Editing a minibinder against an SRPBCC family protein

The binder covers a largely hydrophobic surface of its target, an SRPBCC family protein from Cyanophyceae. Strands and helices line the site with aromatic and aliphatic side chains, while nonpolar loops and several charged residues complete it. The binder is a helical minibinder of 67 residues.

Target sequence: MTHPQVFEQSIEINASATVVEQCITDNTLMHQWLNPVLRCEPVGEWRTDLGSKCRFIIQIPVLRLGLNCTIVERKPGLIVWGFEGYFKGRDRWECQPVSQKTVLLNRFEFEIPNPLVRFGFNTFATTWTQKDMQAQLQRLKRVAEGIKN

Starting binder: MLAPYLYAIAALMLLNPNLRPYAYVIMYYSAGYDEEDEEELEEKIEEMDEESRERARRFLRRLRRRR

The predicted pose of the binder on its target:
């Protein structure tokens, strides 16, 4: 049995939890802070209700690699995507209102079933991943604070 | 969002010479891309052979357009 890996990061954002949540659930706003190599495409109409489906796609000039994702948990201030396949786990986004601000928590829990891929990730990719997740939160912070409620 | 998936794939791409230029762009450009990262990426691109350099620059142009 493989133990899942967990990356967890948080950031304080000078915007309401409603605005921060909007940045996560609005597909257009999402692409303002999402890594530009990635696309999140709806399956059908874009929705973030429980059970809603999308595909996260890595767009490389010679190929597109997709990962099917489903909203597996949803309530005000909480969005969790689940994914399965070559990469399985949960991407949890929680907006915690604190006074007039928001503490955004992103917890990414995952397994890489293929042992060769897992070895490559653990050897070469961990630091880059954490750096990208931190940069992603900083971009999201800028987007949310730019909306000005 | 899904950075571990992206970088797992990038790590595998480093093993393939035809995909390696794209892996470098992903690692440097996607990691919060600032002036220091841009300089490092340019240095890496300058070290590539001509074909690899063209692939890397074409990919980088695509990423910049999506912003």
């Amino acid at each position: 049995m493989t133990h899942p890996q967990v990356f967890e990061q948080s950031i304080e954002i000078n915007a309401s939890a409603t605005v921060v949540e909007q940045c996560i659930t609005d597909n257009t706003l999402m692409h303002q802070w999402l890594n530009p190599v990635l696309r999140c495409e709806p399956v059908g109409e874009w929705r973030t209700d429980l059970g809603s489906k999308c595909r996260f796609i890595i767009q490389i000039p010679v190929l597109r690699l997709g990962l099917n994702c489903t909203i597996v948990e949803r309530k005000p201030g909480l969005i969790v995507w689940g994914f399965e396949g070559y990469f399985k786990g949960r991407d949890r986004w929680e907006c915690q209102p604190v006074s007039q601000k928001t503490v955004l928590l992103n917890r990414f829990e995952f397994e890489i079933p293929n042992p060769l891929v897992r070895f490559g990730f653990n050897t070469f990719a961990t630091t880059w991943t954490q750096k990208d997740m931190q940069a992603q939160l900083q971009r999201l912070k800028r987007v949310a604070e730019g909306i000005k409620n | 969002m899904l950075a571990p998936y992206l970088y797992a794939i990038a790590a595998l791409m480093l093993l393939n010479p035809n995909l390696r230029p794209y892996a470098y762009v992903i690692m440097y450009y996607s990691a919060g891309y600032d002036e220091e990262d841009e300089e490092e990426l340019e240095e890496k691109i300058e070290e590539m052979d001509e074909e690899s350099r063209e692939r890397a620059r074409r990919f980088l142009r695509r990423l910049r357009r999506r912003r």

All structures and binding effects described here are computed, and none is measured. Each round edits the parent sequence, meaning the best design so far, and only a predicted improvement replaces it. Edits always refer to the binder, and target residues are marked as such. Because the edits come in groups, the reasons offered for an outcome are inferences.

Round 1. Would the Y5I, L12V and M27F variant bind the target better or worse than the starting binder?

Prediction: Better. In helix 1, I5 gives up the tyrosine's contacts with target I58 and L67 and settles among target F83, F87, F108 and F110. V12 keeps the contact with target V117, and F27 in helix 2 reaches target A125 as well as W128. A closer hydrophobic fit may explain the gain. All three edits enter the parent sequence.

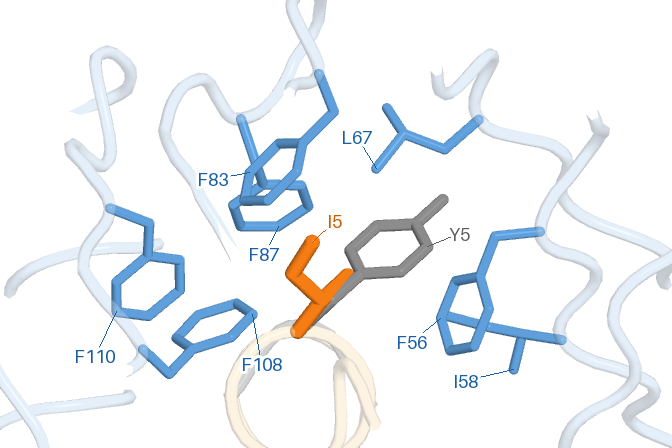
Y5I among target F83, F87, F108 and F110, with the old side chain gray, the new one orange and target residues blue. These views use one predicted model apiece and draw its polar contacts as dashes; only those that persist from model to model count as bonds in the text.

Round 2. Would you expect M1S and I5F to help this binder engage the target?

Prediction: No, engagement seems about the same. At the N-terminus, S1 trades methionine's contacts with target M30, W33 and W81 for backbone hydrogen bonds to target D91 and N106. F5 shifts toward target I58, L65, L67 and Y86. Gains and losses may cancel, and neither edit is kept.

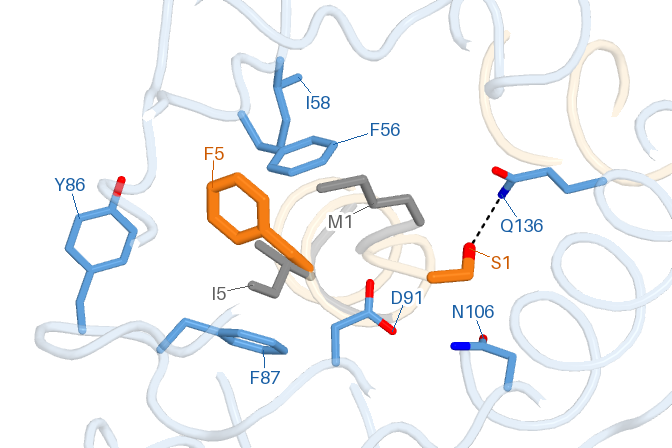
M1S and I5F with target I58, Y86, D91 and N106.

Round 3. Would L6S, Y22F and L63I help or hurt the interaction?

Prediction: Hurt, and badly. L6 in helix 1 rests against target V37 and L38, whereas the small, polar serine hardly reaches the surface. F22 in helix 2 keeps target P61 but loses I60, and I63 in helix 4 retains leucine's partners. Lost nonpolar contact is a plausible cause.

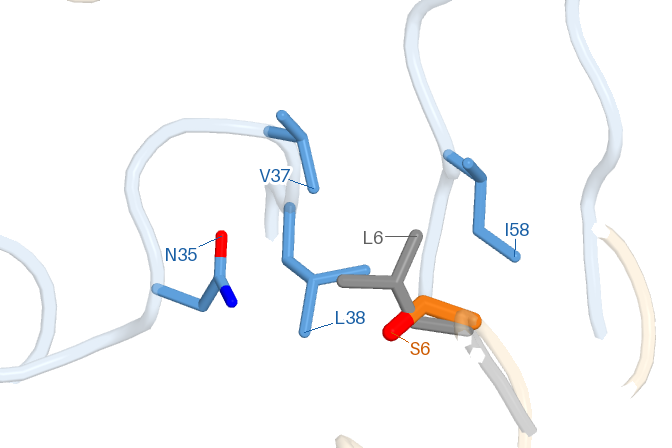
L6S beside target V37, L38 and I58.

Round 4. What happens to binding when the binder carries Y33E and R58E?

Prediction: Binding probably improves. Loop residue Y33 has no stable partner, but E33 forms a salt bridge with target R142, and the backbone of binder A31 gains a hydrogen bond to target R139. Position 58 in helix 4 makes no lasting contact either way, so the new charge pair is the likelier explanation. Both edits join the parent sequence.

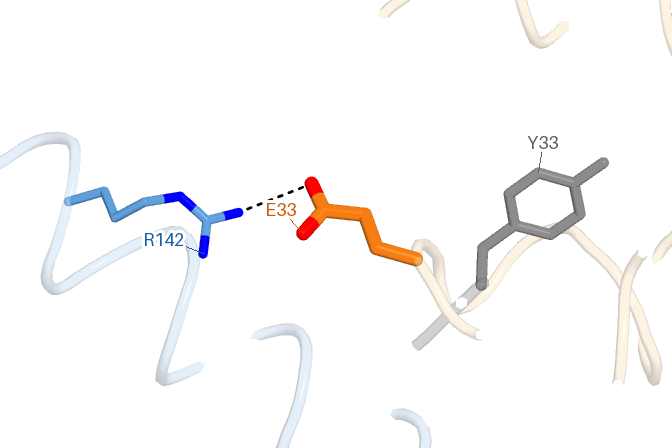
Y33E beside target R142.

Round 5. Should I5Y, L6W and Y7K go forward into affinity maturation?

Prediction: No; they seem to undermine binding severely. In helix 1, Y5 hydrogen-bonds to the backbone of target Y86 but leaves target F108 and F110. W6 moves from target N35 and V37 toward F56 and L67, and K7 adds a salt bridge to target D132. The new bonds may not repay the cost of fitting larger rings side by side.

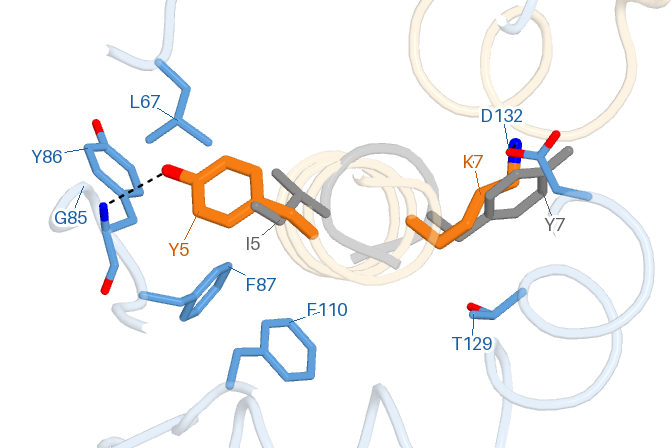
I5Y and Y7K with target Y86, F87, F110 and D132.

Round 6. What consequence do A8V, L63V and R67H have for binding?

Prediction: Binding becomes weaker. V8 in helix 1 adds target F110 and I112 to alanine's partners, V63 loses target V37, and the terminal H67 eases a like-charge approach to target R139. These mixed changes offer no clear cause, though position 8 may have little spare room.

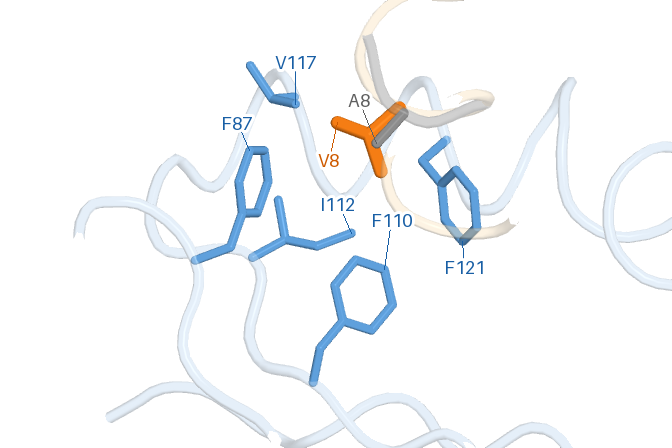
A8V among target F87, F110, I112 and F121.

Round 7. Would the M1Y, M13W and A31Y variant bind better or worse than the parent sequence?

Prediction: Far worse. Y1 loses methionine's contacts with target W33, W81 and W93 and its backbone hydrogen bond to target Q136. W13 in helix 1 extends from target I60 to V62 and L63, while loop residue Y31 exchanges its backbone bond to target R139 for a hydrogen bond to target N35. A rigid ring may fit poorly where flexible methionine lies.

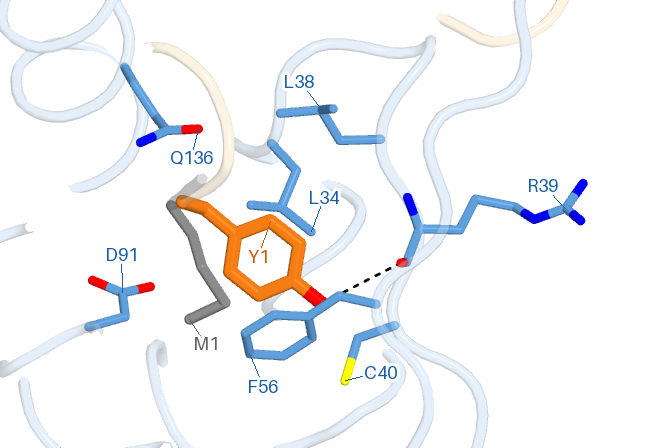
M1Y with target L34, L38, C40, F56 and Q136.

Round 8. Would you expect L2Y and L15F to help the binder engage the target?

Prediction: No, they should hinder engagement. In the N-terminal loop, Y2 reaches target L67 and C69 but loses leucine's backbone hydrogen bond to target D91. F15 in helix 1 finds a new partner in target F124. Binder S30 and A31 also lose hydrogen bonds, so polar losses may outweigh the added packing.

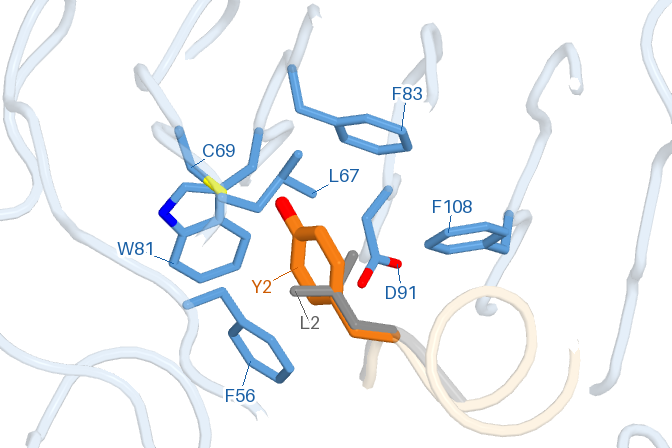
L2Y among target F56, L67, C69 and D91.

Round 9. Would Y22L and L63F help or hurt the interaction?

Prediction: Hurt, by a wide margin. Y22 spans target I60, P61 and V62, but leucine misses I60. F63 meets the same target P36 and V37 as before. Tyrosine may cover this stretch better, although binder M1 and A3 lose contacts too.

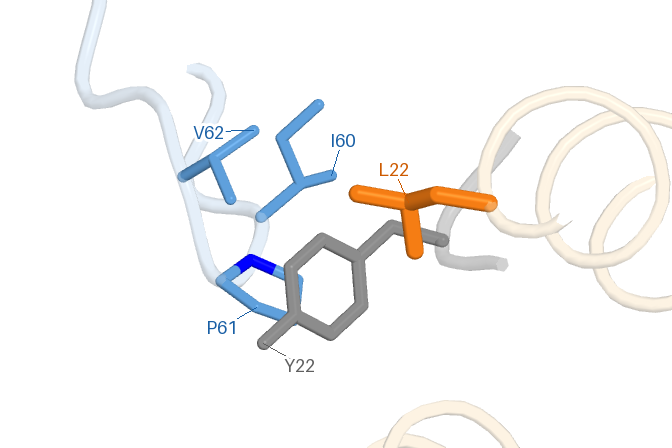
Y22L against target I60, P61 and V62.

Round 10. What happens to binding when the binder carries M13Q, L19A and Y22G?

Prediction: Binding probably deteriorates sharply. Polar Q13 only grazes target I60, on which methionine rests, and G22 loses tyrosine's hold on target I60 to V62. Position 19 in helix 2 stays marginal. Uncovering this nonpolar patch is a likely cost, and glycine may also loosen the helix.

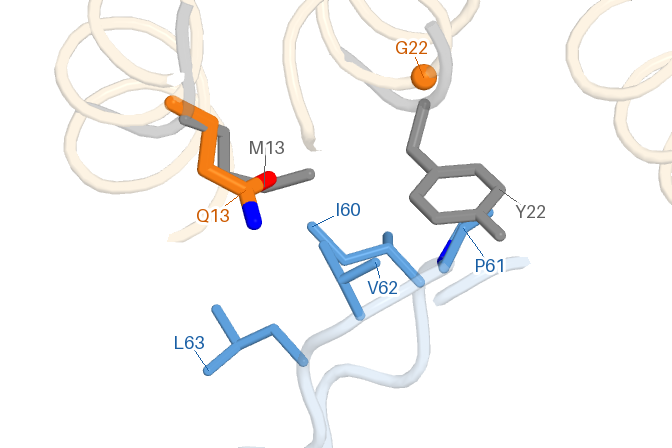
M13Q and Y22G with target I60, P61, V62 and L63.

Round 11. Should L2V and R67K be taken into affinity maturation?

Prediction: No; they seem to undermine binding. V2 keeps the backbone bond to target D91 but exchanges target F83 for L38, perhaps because valine is too short. K67 escapes the like charge of target R139, yet also gives up target P36.

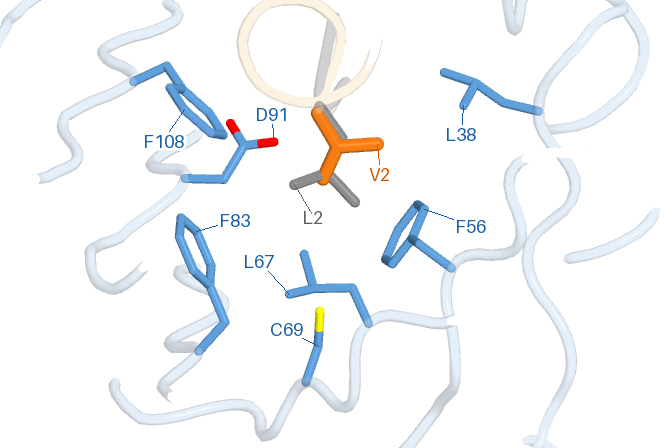
L2V with target L38, F56, F83 and D91.

Round 12. What consequence do P4L, I5M and Y22L have for binding?

Prediction: Binding becomes much weaker. The variant cannot be placed reliably on the target, so its contacts are unknown. In the parent sequence, P4 nestles among target F7, F108, F110 and F121, I5 shares that aromatic cluster, and Y22 covers target I60 to V62. Proline's compact ring may suit both the cluster and the start of helix 1.

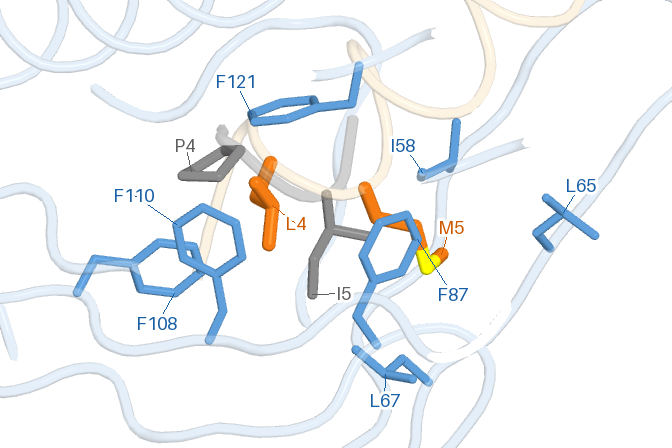
P4L and I5M with target F87, F108, F110 and F121.

Round 13. Would the L2G and F59V variant bind better or worse than the parent sequence?

Prediction: Much worse. Glycine all but vacates leucine's place among target F56, F83 and F108. In helix 4, V59 keeps target P61 but loses V37 and I60. Both edits remove hydrophobic bulk, probably leaving gaps in separate parts of the interface.

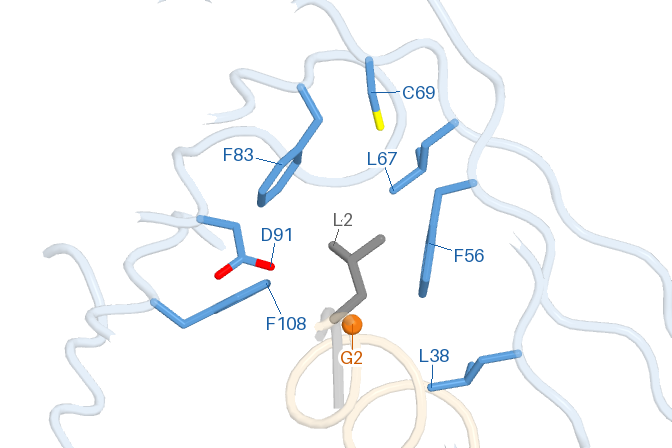
L2G with target F56, F83, D91 and F108.

Round 14. Would you expect F27M and R67Y to help the binder engage the target?

Prediction: No, they should hinder it greatly. M27 keeps target W128 but loses A125. Y67 replaces a like-charge approach with hydrogen bonds to target R139 and the backbone of target L34, while binder A31 loses target D132 and R139. The contacts do not readily explain so large a drop.

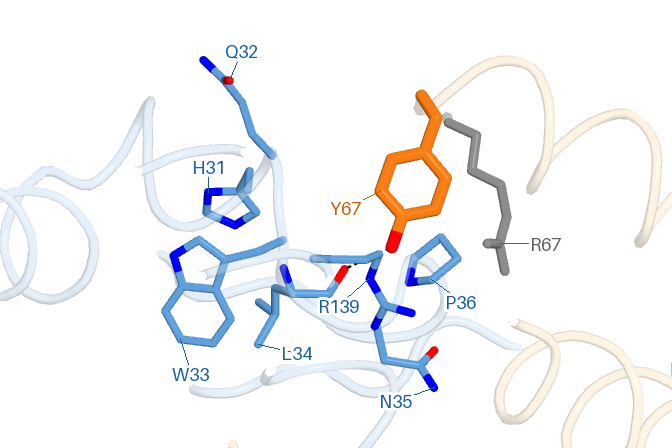
R67Y beside target L34, P36 and R139.

Round 15. Would I5F, F27M and E33Y help or hurt the interaction?

Prediction: Hurt. F5 leaves target F83, F108 and F110 for I58, L67 and Y86. M27 again loses target A125, and Y33 forfeits the salt bridge to target R142. Since I5F is tolerated alongside M1S in round 2, the two reversions may matter more.

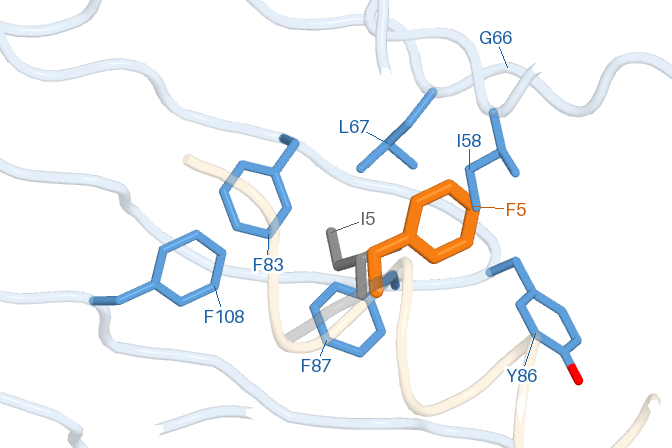
I5F among target I58, L67, Y86 and F87.

Round 16. What happens to binding when the binder carries A8Q and R67Y?

Prediction: Binding probably deteriorates. Q8 trades target F87 for I112, placing a polar amide in nonpolar surroundings that likely suit alanine better. Y67 loses arginine's contact with target P36 and this time finds no lasting partner.

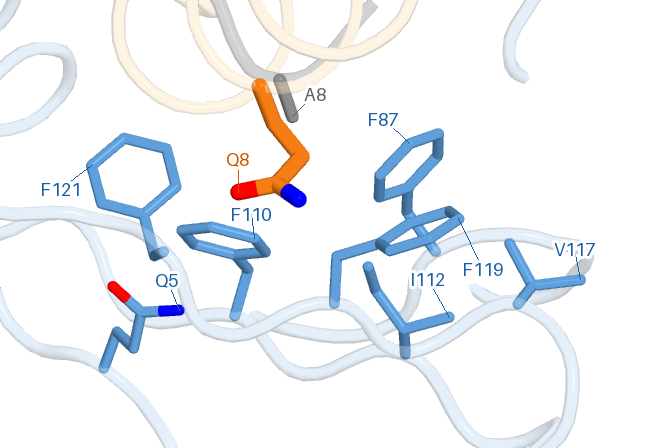
A8Q with target F87, I112 and F121.

Round 17. Should A3D, V12Y and F27M go forward into affinity maturation?

Prediction: No; they seem to weaken binding. In helix 1, D3 puts a negative charge where alanine touches target D132, and Y12 adds target L116 to V117. M27 retains both target A125 and W128 here, which leaves repulsion between the aspartates as a reasonable suspect.

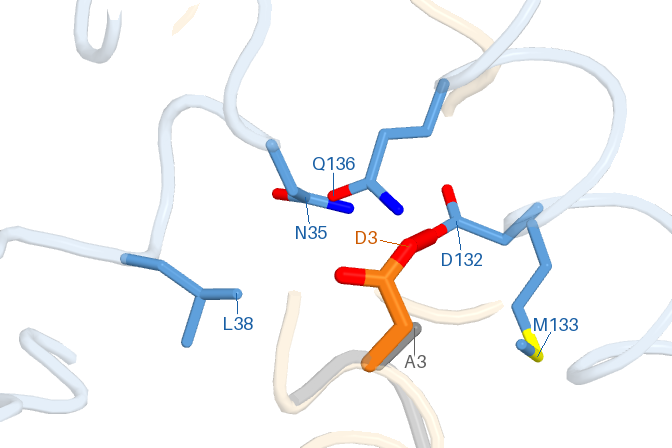
A3D near target D132, M133 and Q136.

Round 18. What consequence do A31V and D34N have for binding?

Prediction: Binding becomes weaker. In the loop after helix 2, V31 gains target W128 and K131 but loses the backbone bond to target R139. Neutral N34 cannot keep aspartate's salt bridge to target K131, and binder D37 loses its own bridge to that lysine. The extra packing apparently does not compensate.

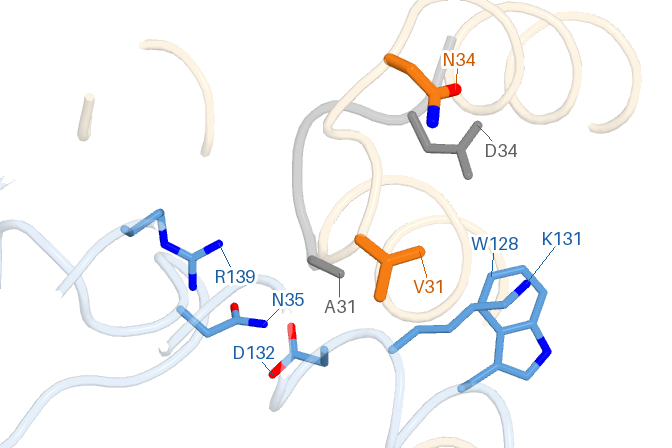
A31V and D34N with target W128, K131, D132 and R139.

Round 19. Would the A11I and Y22L variant bind better or worse than the parent sequence?

Prediction: Far worse. I11 in helix 1 presses against target G120, F121 and A125, which alanine only brushes. L22 loses target V62, and binder A31, R62 and R66 lose contacts as well. Leucine again seems to cover less than tyrosine, though crowding by I11 could contribute.

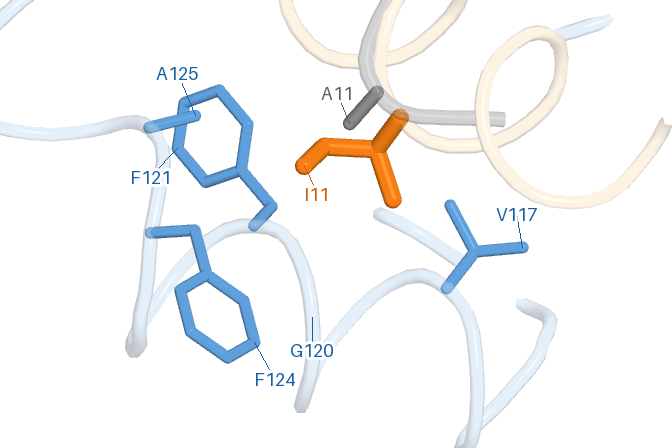
A11I against target G120, F121 and A125.

The best design is the parent sequence from round 4, carrying Y5I, L12V, M27F, Y33E and R58E. It is predicted to bind far better than the starting binder, and its interface is modelled with confidence.

Final binder: MLAPILYAIAAVMLLNPNLRPYAYVIFYYSAGEDEEDEEELEEKIEEMDEESRERAREFLRRLRRRR

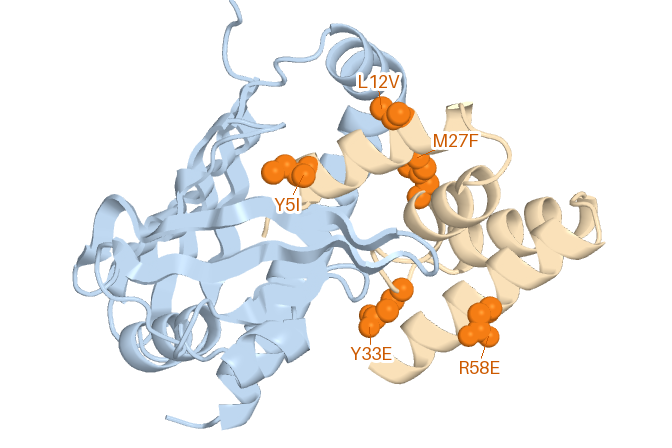
The final complex, with the target pale blue, the binder pale orange and the side chains that differ from the start as orange spheres.

The predictions favor a binder whose N-terminus and first helix fit closely into the target's aromatic lining. That means M1 and L2, with backbone hydrogen bonds to target Q136 and D91 respectively, then compact P4, aliphatic I5 and L6, and small alanines at 3 and 8. Positions 1 and 5 have some latitude, since serine and phenylalanine together perform about as well.

Further along, the predictions favor Y22 over target I60 to V62, supported by hydrophobic binder residues M13 and F59, and F27 against target A125 and W128. Every variant that replaces Y22 fares far worse, though always alongside other edits. Acidic E33, D34 and D37 complement target R142 and K131, and the backbone bond from binder A31 to target R139 is missing in many poorer variants.

The changes to avoid, on these predictions, are resizing position 2, enlarging position 8, stripping nonpolar bulk from positions 6, 22 or 59, placing an acid beside target D132, and neutralizing the loop's acids. Larger side chains often add contacts without improving predicted binding, so this target appears to reward matched shape and charge more than size.